# A minibinder at the surface of an ASCH domain protein

The starting design was a 76-residue minibinder that lay against its target, an ASCH domain-containing protein from Alphaproteobacteria, mainly through its first helix and two loops.

Target sequence: MVAYSFAPMFAEAVASLAKRQTVRAFRKRHARPGEALQLYTSMRTRSCRKLLAVDPVCVDLRHILIAHGALQPLFISIEGRDLDRDEIEAFAIADGFGGGAEPDGLAADRMADFWLRHHGAESFGGVVIRWEPRA

Starting binder sequence: MENTLEVKVYLTSKKPVPPFRPEDFEGVLVFTYPLKDPNDKDEQFKYYDKAKEEAKEEAKKLGMKPAPIPPTVIIN

The predicted pose of the binder on its target:
């Protein structure tokens, strides 16, 4: 089993299964397809809580590159394939940047702003991990 | 006289290792287009997409491919 912690802003989206993926930096061990995931908010704090009663299962692990530009703030390449802007928008929505029923602007722009704030303007290399609820 | 959109598409022959920057790449293709309205984002994206597609074809001729970084866009 592998555990992942989420910022409070993503907790509801993860708990409702609206968000079923996360992008993480490289590390020695990430979940592999078939493994159960333990998903928390505020890990290593007294506010720590599990976001799903039944642990979901990892269904995919891919290498991802993220970069930023002036006209196109969010640029994504997965396993060497560059996503077009429609694919990037769908990716950003799946990553928890959809903004509810009537969002203002693009999810890709909100994700780019979040990434710039938390990772800076440098290109990022890591993995995207996807999960599904157990049947 | 007229505003122009310059789109720089970077090229690579090797798999880049992040973090990377434009100066890390072996080549660049530069495309220039006239702009009717420098504030029209739809016009800018039209040329941006056109440049990306043309760069794929030109890169093949050079034995290269577009780098995994967004093209640089300059309005003059």
């Amino acid at each position: 089993m592998v555990a992942y912690s989420f910022a409070p802003m993503f907790a509801e989206a993860v708990a409702s299964l609206a968000k079923r993926q996360t992008v993480r930096a490289f590390r020695k061990r990430h979940a592999r397809p078939g493994e159960a995931l333990q998903l928390y908010t505020s890990m290593r704090t007294r506010s720590c809580r599990k976001l799903l009663a039944v642990d979901p299962v990892c269904v995919d692990l891919r290498h991802i590159l993220i970069a930023h530009g002036a006209l196109q703030p969010l640029f994504i390449s997965i396993e060497g394939r560059d996503l077009d802007r429609d694919e990037i928008e769908a990716f950003a929505i799946a990553d928890g940047f959809g903004g509810g029923a009537e969002p203002d602007g693009l999810a890709a722009d909100r994700m780019a702003d979040f990434w710039l704030r938390h990772h800076g303007a440098e290109s990022f290399g890591g993995v995207v991990i996807r999960w599904e609820p157990r049947a | 006289m007229e505003n122009t959109l310059e789109v720089k598409v970077y090229l690579t022959s090797k798999k880049p290792v992040p973090p990377f920057r434009p100066e890390d790449f072996e080549g660049v293709l530069v495309f220039t287009y006239p702009l009717k309205d420098p504030n029209d984002k739809d016009e800018q994206f039209k040329y941006y997409d056109k440049a990306k597609e043309e760069a794929k074809e030109e890169a093949k001729k050079l034995g290269m491919k577009p780098a995994p970084i967004p093209p640089t866009v300059i309005i003059n």

All structures and binding outcomes described here were computer predictions, and none was measured.

On binder helix 1, Gln44, Phe45 and Tyr48 gathered around target Leu71, joined by Val73 from strand 3. Tyr48 also hydrogen-bonded to target Gln72. Binder Asp49 formed a salt bridge with target Arg85, which lay close to the like charge of binder Lys52.

In the binder's N-terminal loop, Pro18, Pro19 and Phe20 covered target Leu65 and the stretch from Glu122 to Gly125. In its C-terminal loop, Pro68 met target Leu65, while Pro70 nestled against target Ala67, His68, Gly69 and Phe75. Each variant was made from the best design so far, called the parent sequence.

## Helix 1 and the loops on either side

With p.Pro18Gln and p.Asp49Trp on the binder, predicted binding fell far below that of the parent sequence. Pro18 had rested on target Leu65, Phe124 and Gly125, and Asp49 had paired with target Arg85. The variant gave up a rigid ring and a salt bridge together, and without a reliable placement their effects could not be separated.

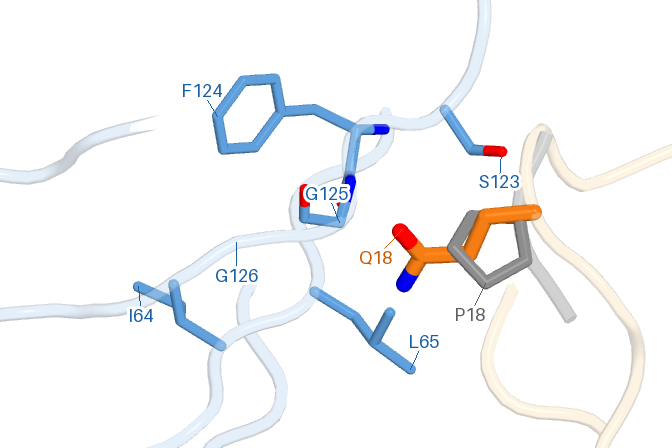
The p.Pro18Gln swap overlaid on the parent pose, with the old side chain gray, the new one orange and target residues, including Leu65, Phe124 and Gly125, blue. Throughout, dashed lines are the polar contacts of just the one model drawn; some don't hold up in repeat predictions, and the text doesn't count them.

The swaps p.Gln44Leu, p.Tyr48Arg and p.Met64Lys appeared to impair modelled binding severely. No dependable complex emerged. Met64 had made no lasting contact and Gln44 had leaned on target Leu71, whereas Tyr48 had engaged both Leu71 and Gln72. Trading that ring for a positive charge near target Arg85 was a plausible cause, though not an isolated one.

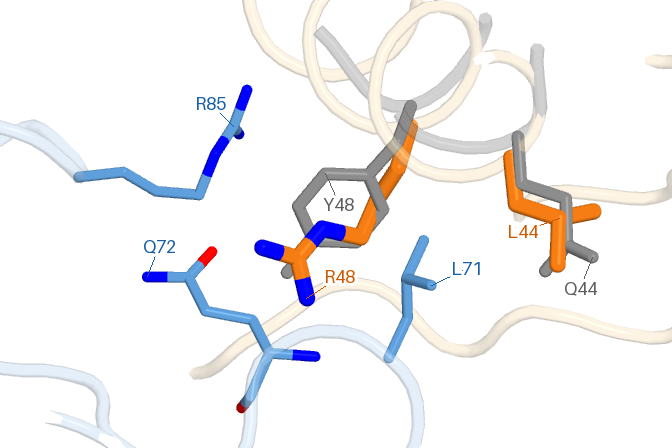
The p.Tyr48Arg and p.Gln44Leu swaps overlaid on the parent pose beside target Leu71, Gln72 and Arg85.

Versus the parent sequence, p.Asp49Glu with p.Val73Ala was predicted to bind far worse. Glutamate kept the charge that had faced target Arg85 but on a longer arm, and alanine trimmed the side chain that had met target Leu71. The variant could not be placed with confidence, so altered salt-bridge geometry and lost hydrophobic cover both remained possible reasons.

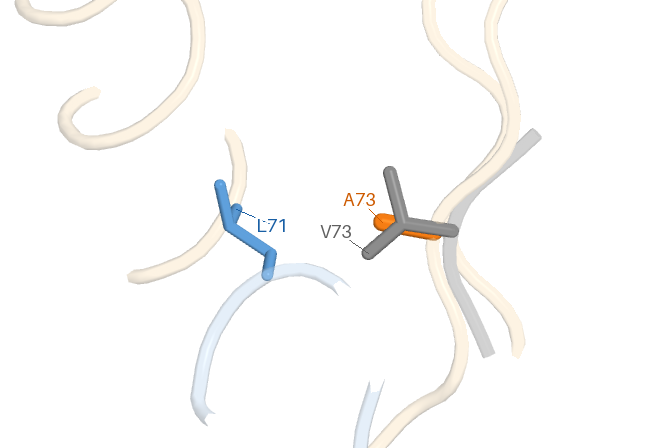
The p.Val73Ala swap overlaid on the parent pose next to target Leu71.

The computed grip of the variant carrying p.Asp49Arg and p.Ile69Pro loosened sharply. Its position on the target became uncertain. Arginine replaced the partner of target Arg85 with a like charge, while proline, at a site that had only grazed target Phe75, may have distorted the backbone beside binder Pro70.

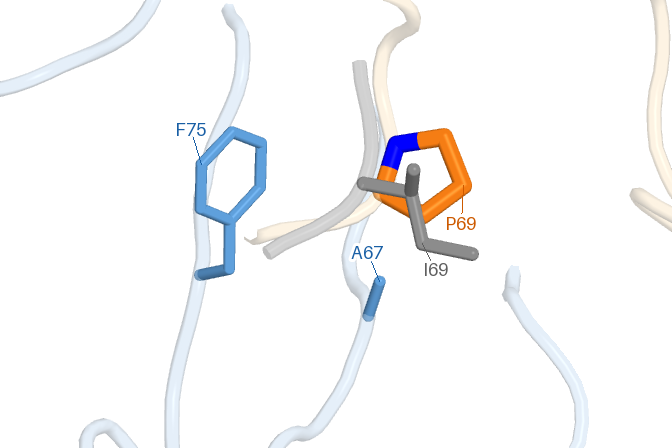
The p.Ile69Pro swap overlaid on the parent pose near target Ala67 and Phe75.

Putting p.Gln44Tyr and p.Phe45Tyr on the binder sent predicted binding steeply down. Both original residues had touched target Leu71, and Phe45 had also reached target Arg85. An extra ring and new hydroxyls may have crowded this patch, but there was no trustworthy structure in which to check.

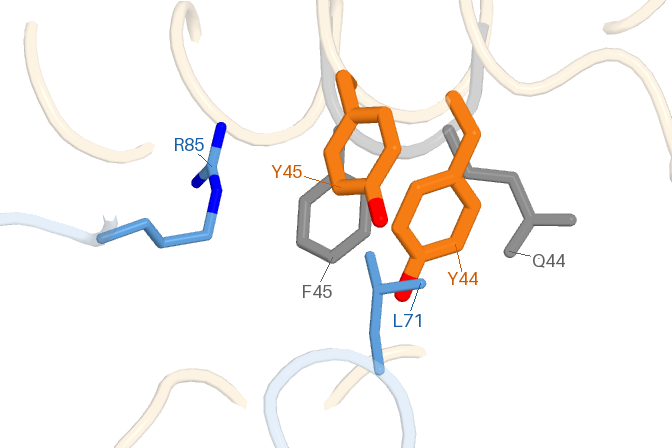
The p.Phe45Tyr and p.Gln44Tyr swaps overlaid on the parent pose at target Leu71 and Arg85.

The pair p.Phe45Trp and p.Pro70His appeared to weaken modelled binding greatly. The binder found no convincing seat. Tryptophan enlarged the ring beside target Leu71 and Arg85, and histidine put a bigger, polar group where compact Pro70 had fitted against target Ala67, His68, Gly69 and Phe75. Either could have spoiled the fit.

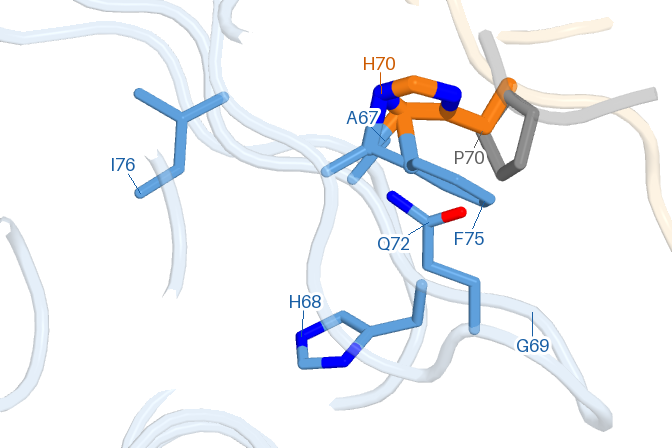
The p.Pro70His swap among target Ala67, His68, Gly69 and Phe75.

Compared with the parent sequence, p.Pro19Lys with p.Val73Met was expected to bind much worse. Pro19 had lain against target Glu122, so a lysine might have seemed a good match, yet no reliable complex formed. Flexible chains had replaced both a rigid proline and the short, branched valine at target Leu71, perhaps leaving these surfaces less well shaped.

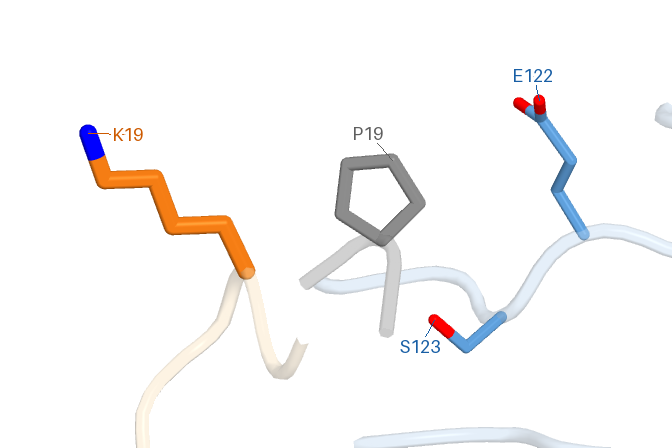
The p.Pro19Lys swap overlaid on the parent pose by target Glu122 and Ser123.

The predicted grip of the variant with p.Val17Phe, p.Gln44Leu and p.Asp49Trp tightened. Val17 had lacked a steady partner, but Phe17 reached target Phe26 and His63. Leu44 kept the contact with target Leu71, now through a wholly nonpolar side chain. Trp49 exchanged the salt bridge for a broad contact with target Gln72, Asp84 and Arg85, and binder Lys52 gained a hydrogen bond to Gln72.

The N-terminal loop meanwhile let go of target Phe124 and Glu122 and lost its backbone hydrogen bond to Ser123. The new aromatic surface probably outweighed those losses, although Trp49 had fared badly in other company and could not be credited alone. All three swaps entered the parent sequence.

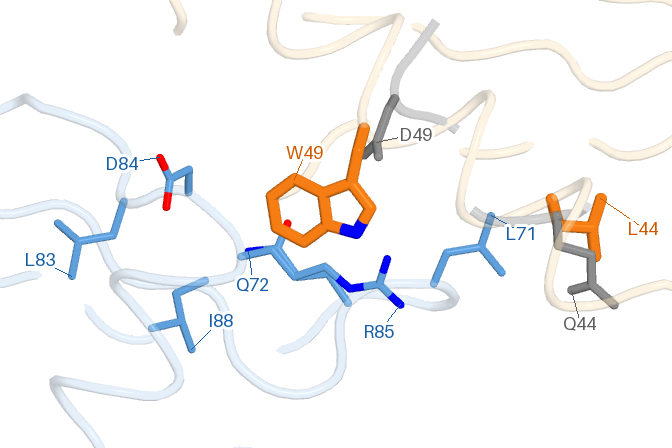
The p.Asp49Trp and p.Gln44Leu swaps with target Leu71, Gln72, Asp84 and Arg85.

## The N-terminal loop near target His63 and Leu65

With p.Pro16Ile and p.Pro18Gln on the binder, predicted binding rose. Ile16 brushed target Leu65, where Pro16 had made no stable contact, and Gln18 touched it more lightly than Pro18 had. Binder Pro19 settled against target Ser123, and binder Pro68 engaged Leu65 as Phe20 left it. Removing two prolines may have let the loop rearrange. Both swaps were kept, so Gln18 and Trp49, a poor pair on the starting design, now sat together in the parent sequence.

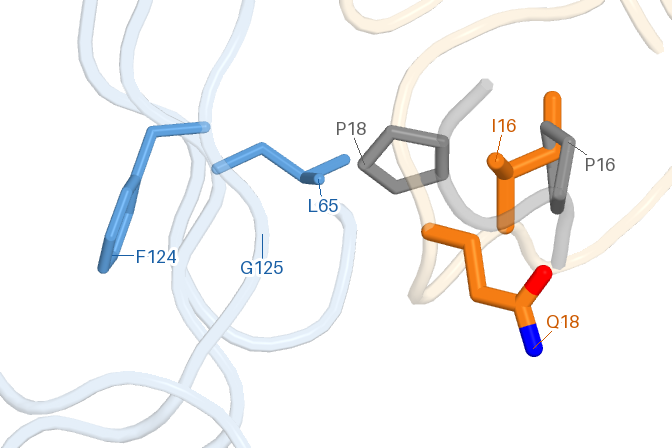
The p.Pro18Gln and p.Pro16Ile swaps near target Leu65, Phe124 and Gly125.

The swaps p.Ile16Val and p.Phe17Met appeared to impair computed binding. Valine skimmed target Leu65 much as isoleucine had. Phe17 had by now come to lie against target His63 and Glu79, and methionine retained only His63. A new salt bridge from binder Lys15 to Glu79 did not compensate, suggesting that the flat ring mattered.

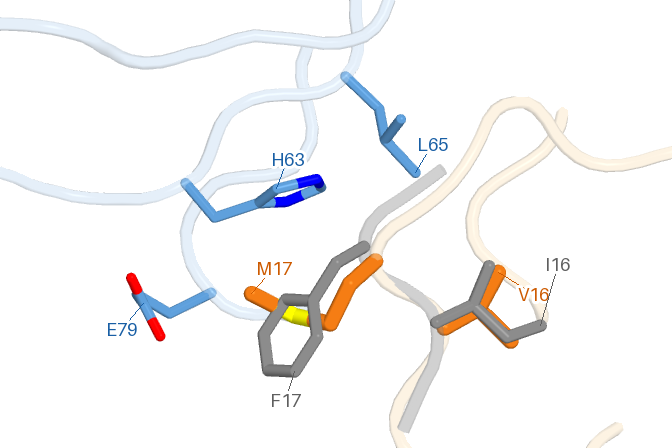
The p.Phe17Met and p.Ile16Val swaps beside target His63, Leu65 and Glu79.

## The face toward target Gln72 and Arg85

Versus the parent sequence, p.Pro19Ala with p.Trp49Phe was predicted to bind far worse. Alanine lost the hold that Pro19 had on target Ser123 and Gly125. Phe49 still met target Gln72 and Arg85 but no longer reached Asp84, and binder Pro70 slipped off target His68. Both swaps shrank the contact surface, which probably explained the drop.

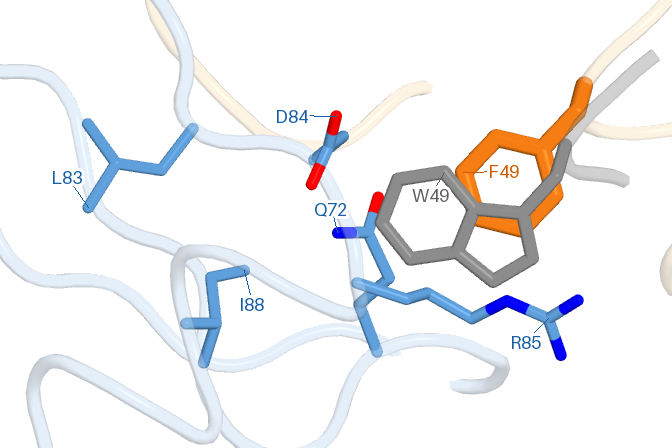
The p.Trp49Phe swap with target Gln72, Asp84 and Arg85.

The modelled grip of the variant bearing p.Tyr48Glu, p.Pro70Leu and p.Pro71Glu loosened drastically. No credible bound arrangement remained. The swaps removed the tyrosine that had engaged target Leu71 and Gln72, the proline seated by target Ala67 and Gly69, and a second proline at the edge of target Phe75. This echoed the earlier losses of Tyr48 and Pro70 without isolating either.

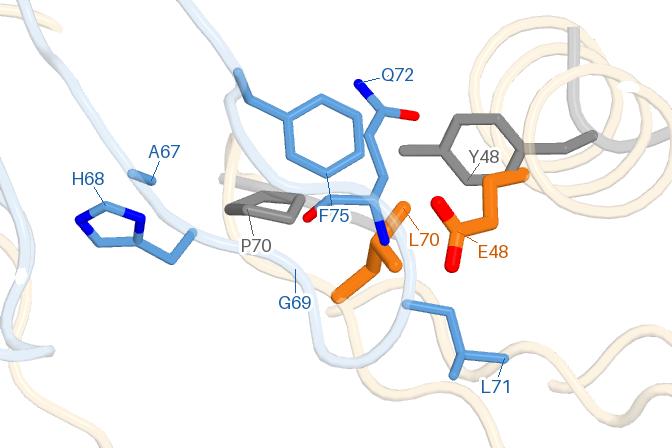
The p.Pro70Leu and p.Tyr48Glu swaps near target Ala67, Leu71, Gln72 and Phe75.

Introducing p.Phe20Pro and p.Phe45Glu into the binder moved predicted binding up. The direct contacts did not explain it: neither residue at position 20 held the target, and Glu45 only grazed target Leu71 and Arg85, where Phe45 had sat firmly. Elsewhere, binder Pro19 gained target Leu65, and binder Lys65 hydrogen-bonded to the backbone of target Gly80. Proline may have steadied the loop, or the acid may have suited nearby Arg85, though no salt bridge appeared. Both swaps were carried forward.

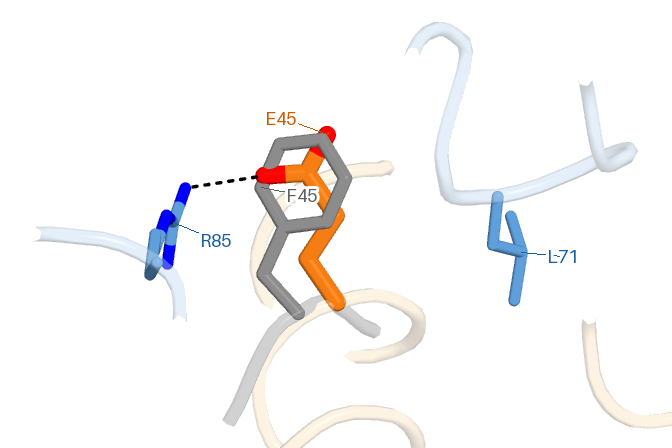
The p.Phe45Glu swap beside target Leu71 and Arg85.

## The loop facing target Phe26 and His63

The reversions p.Gln18Pro and p.Glu45Phe appeared to reduce modelled binding. Gln18 had rested on target Phe26 in this parent sequence, whereas proline merely brushed target Leu65. Phe45 regained target Leu71, and binder Lys15 formed a salt bridge with target Glu79. Those gains apparently counted for less than the Phe26 contact, the acid near Arg85, or both.

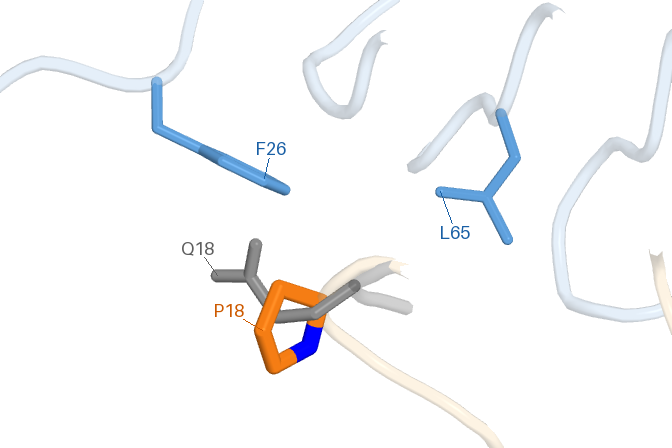
The p.Gln18Pro swap with target Phe26 and Leu65.

Against the parent sequence, p.Phe17Tyr with p.Trp49Lys was expected to bind far worse. Tyr17 kept target His63 and traded Glu79 for Phe26, while binder Pro19 picked up target Phe124. Lys49, however, held none of the tryptophan's partners, binder Tyr48 lost target Gln72 along with its hydrogen bond, and binder Leu5 came away from target Leu71. The losses clustered around helix 1, pointing to the lysine, which lacked a broad ring and may have been repelled by target Arg85.

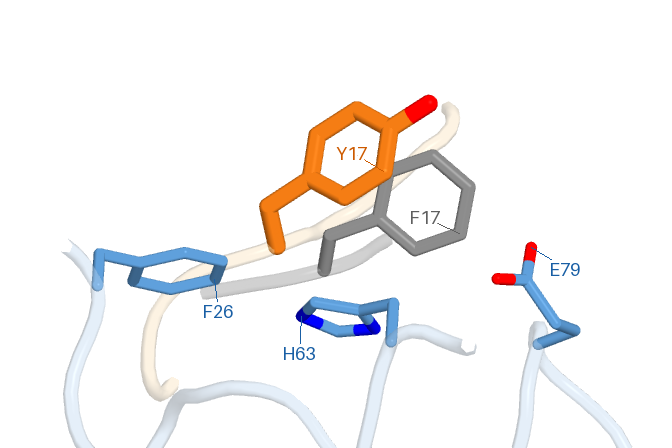
The p.Phe17Tyr swap among target Phe26, His63 and Glu79.

The predicted grip of the variant with p.Leu5Met, p.Phe17His and p.Pro71Ser slackened greatly. Leu5 had touched target Leu71, Phe17 had covered target His63 and Glu79, and binder Pro71 had no regular partner. A more polar ring or a floppier C-terminal loop could have been responsible, but the complex was too uncertain to tell.

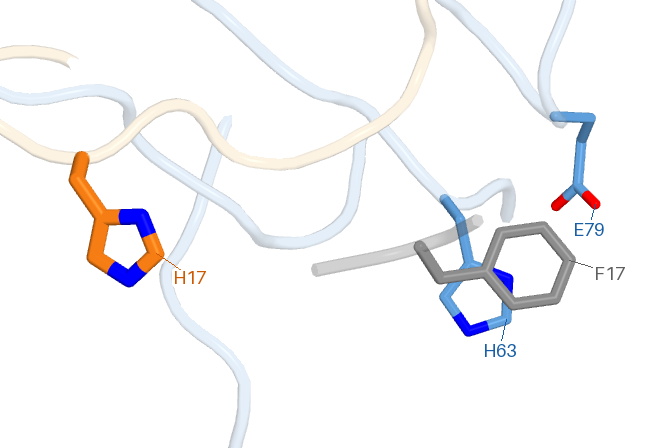
The p.Phe17His swap overlaid on the parent pose at target His63 and Glu79.

With p.Gln18Pro, p.Pro19Tyr and p.Ile69Val on the binder, predicted binding stayed about level. This time Pro18 kept target Phe26 and added a backbone hydrogen bond to target His63. Tyr19 lay against target Phe26 and Gly125 instead of Leu65 and Ser123, binder Phe17 shifted from target Glu79 to Phe26, and Val69 skimmed target Phe75 as isoleucine had. The loop seemed to have found an equivalent fit, and the parent sequence was retained.

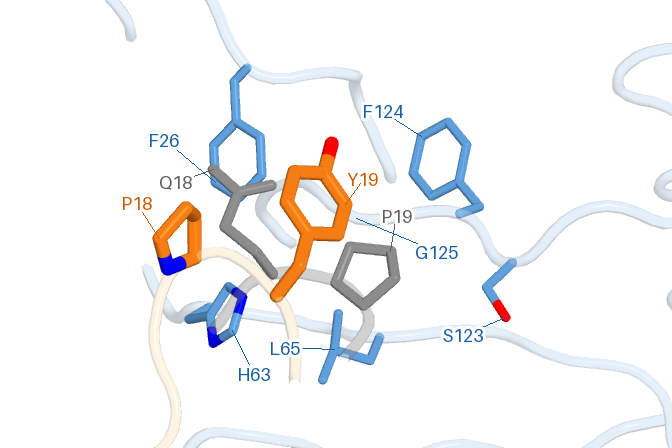
The p.Pro19Tyr and p.Gln18Pro swaps with target Phe26, His63, Leu65 and Gly125.

## The interface as a whole

The best design was the variant that added p.Phe20Pro and p.Phe45Glu to the earlier p.Val17Phe, p.Gln44Leu, p.Asp49Trp, p.Pro16Ile and p.Pro18Gln. It was predicted to bind far better than the start, with a confidently modelled interface.

Final binder sequence: MENTLEVKVYLTSKKIFQPPRPEDFEGVLVFTYPLKDPNDKDELEKYYWKAKEEAKEEAKKLGMKPAPIPPTVIIN

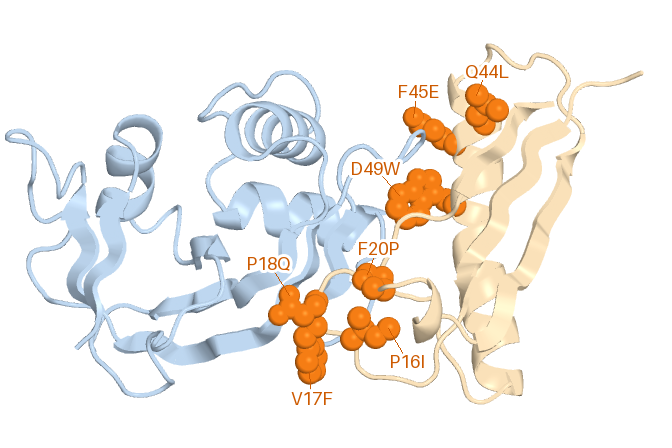
The final complex, with the target pale blue, the binder pale orange and side chains that differ from the start as orange spheres.

Because swaps always came in groups, the preferences at single positions remained inferences. The predictions favored a largely nonpolar collar around target Leu71, made of binder Leu5, Leu44, Tyr48 and Val73, with hydrogen bonds from Tyr48 and Lys52 to target Gln72. Next to it they favored a large aromatic at binder position 49, where tryptophan spanned target Gln72, Asp84 and Arg85, and they accepted an acid at position 45.

In the binder's loops, they favored phenylalanine at 17 against target His63 and a compact proline at 70 against target Ala67, Gly69 and Phe75, supported by Pro68 on target Leu65 and Lys65 at the backbone of target Gly80. Positions 18 and 19 worked as either glutamine and proline or proline and tyrosine, each pair reaching target Phe26.

The changes to avoid, by these predictions, were a positive charge at binder position 49, replacement of Tyr48, Pro70 or Val73, methionine or histidine at 17, and alanine or lysine at 19. Salt bridges did not guarantee better predicted binding, and swaps that fared poorly in one background could still belong in a better design once the residues around them had changed.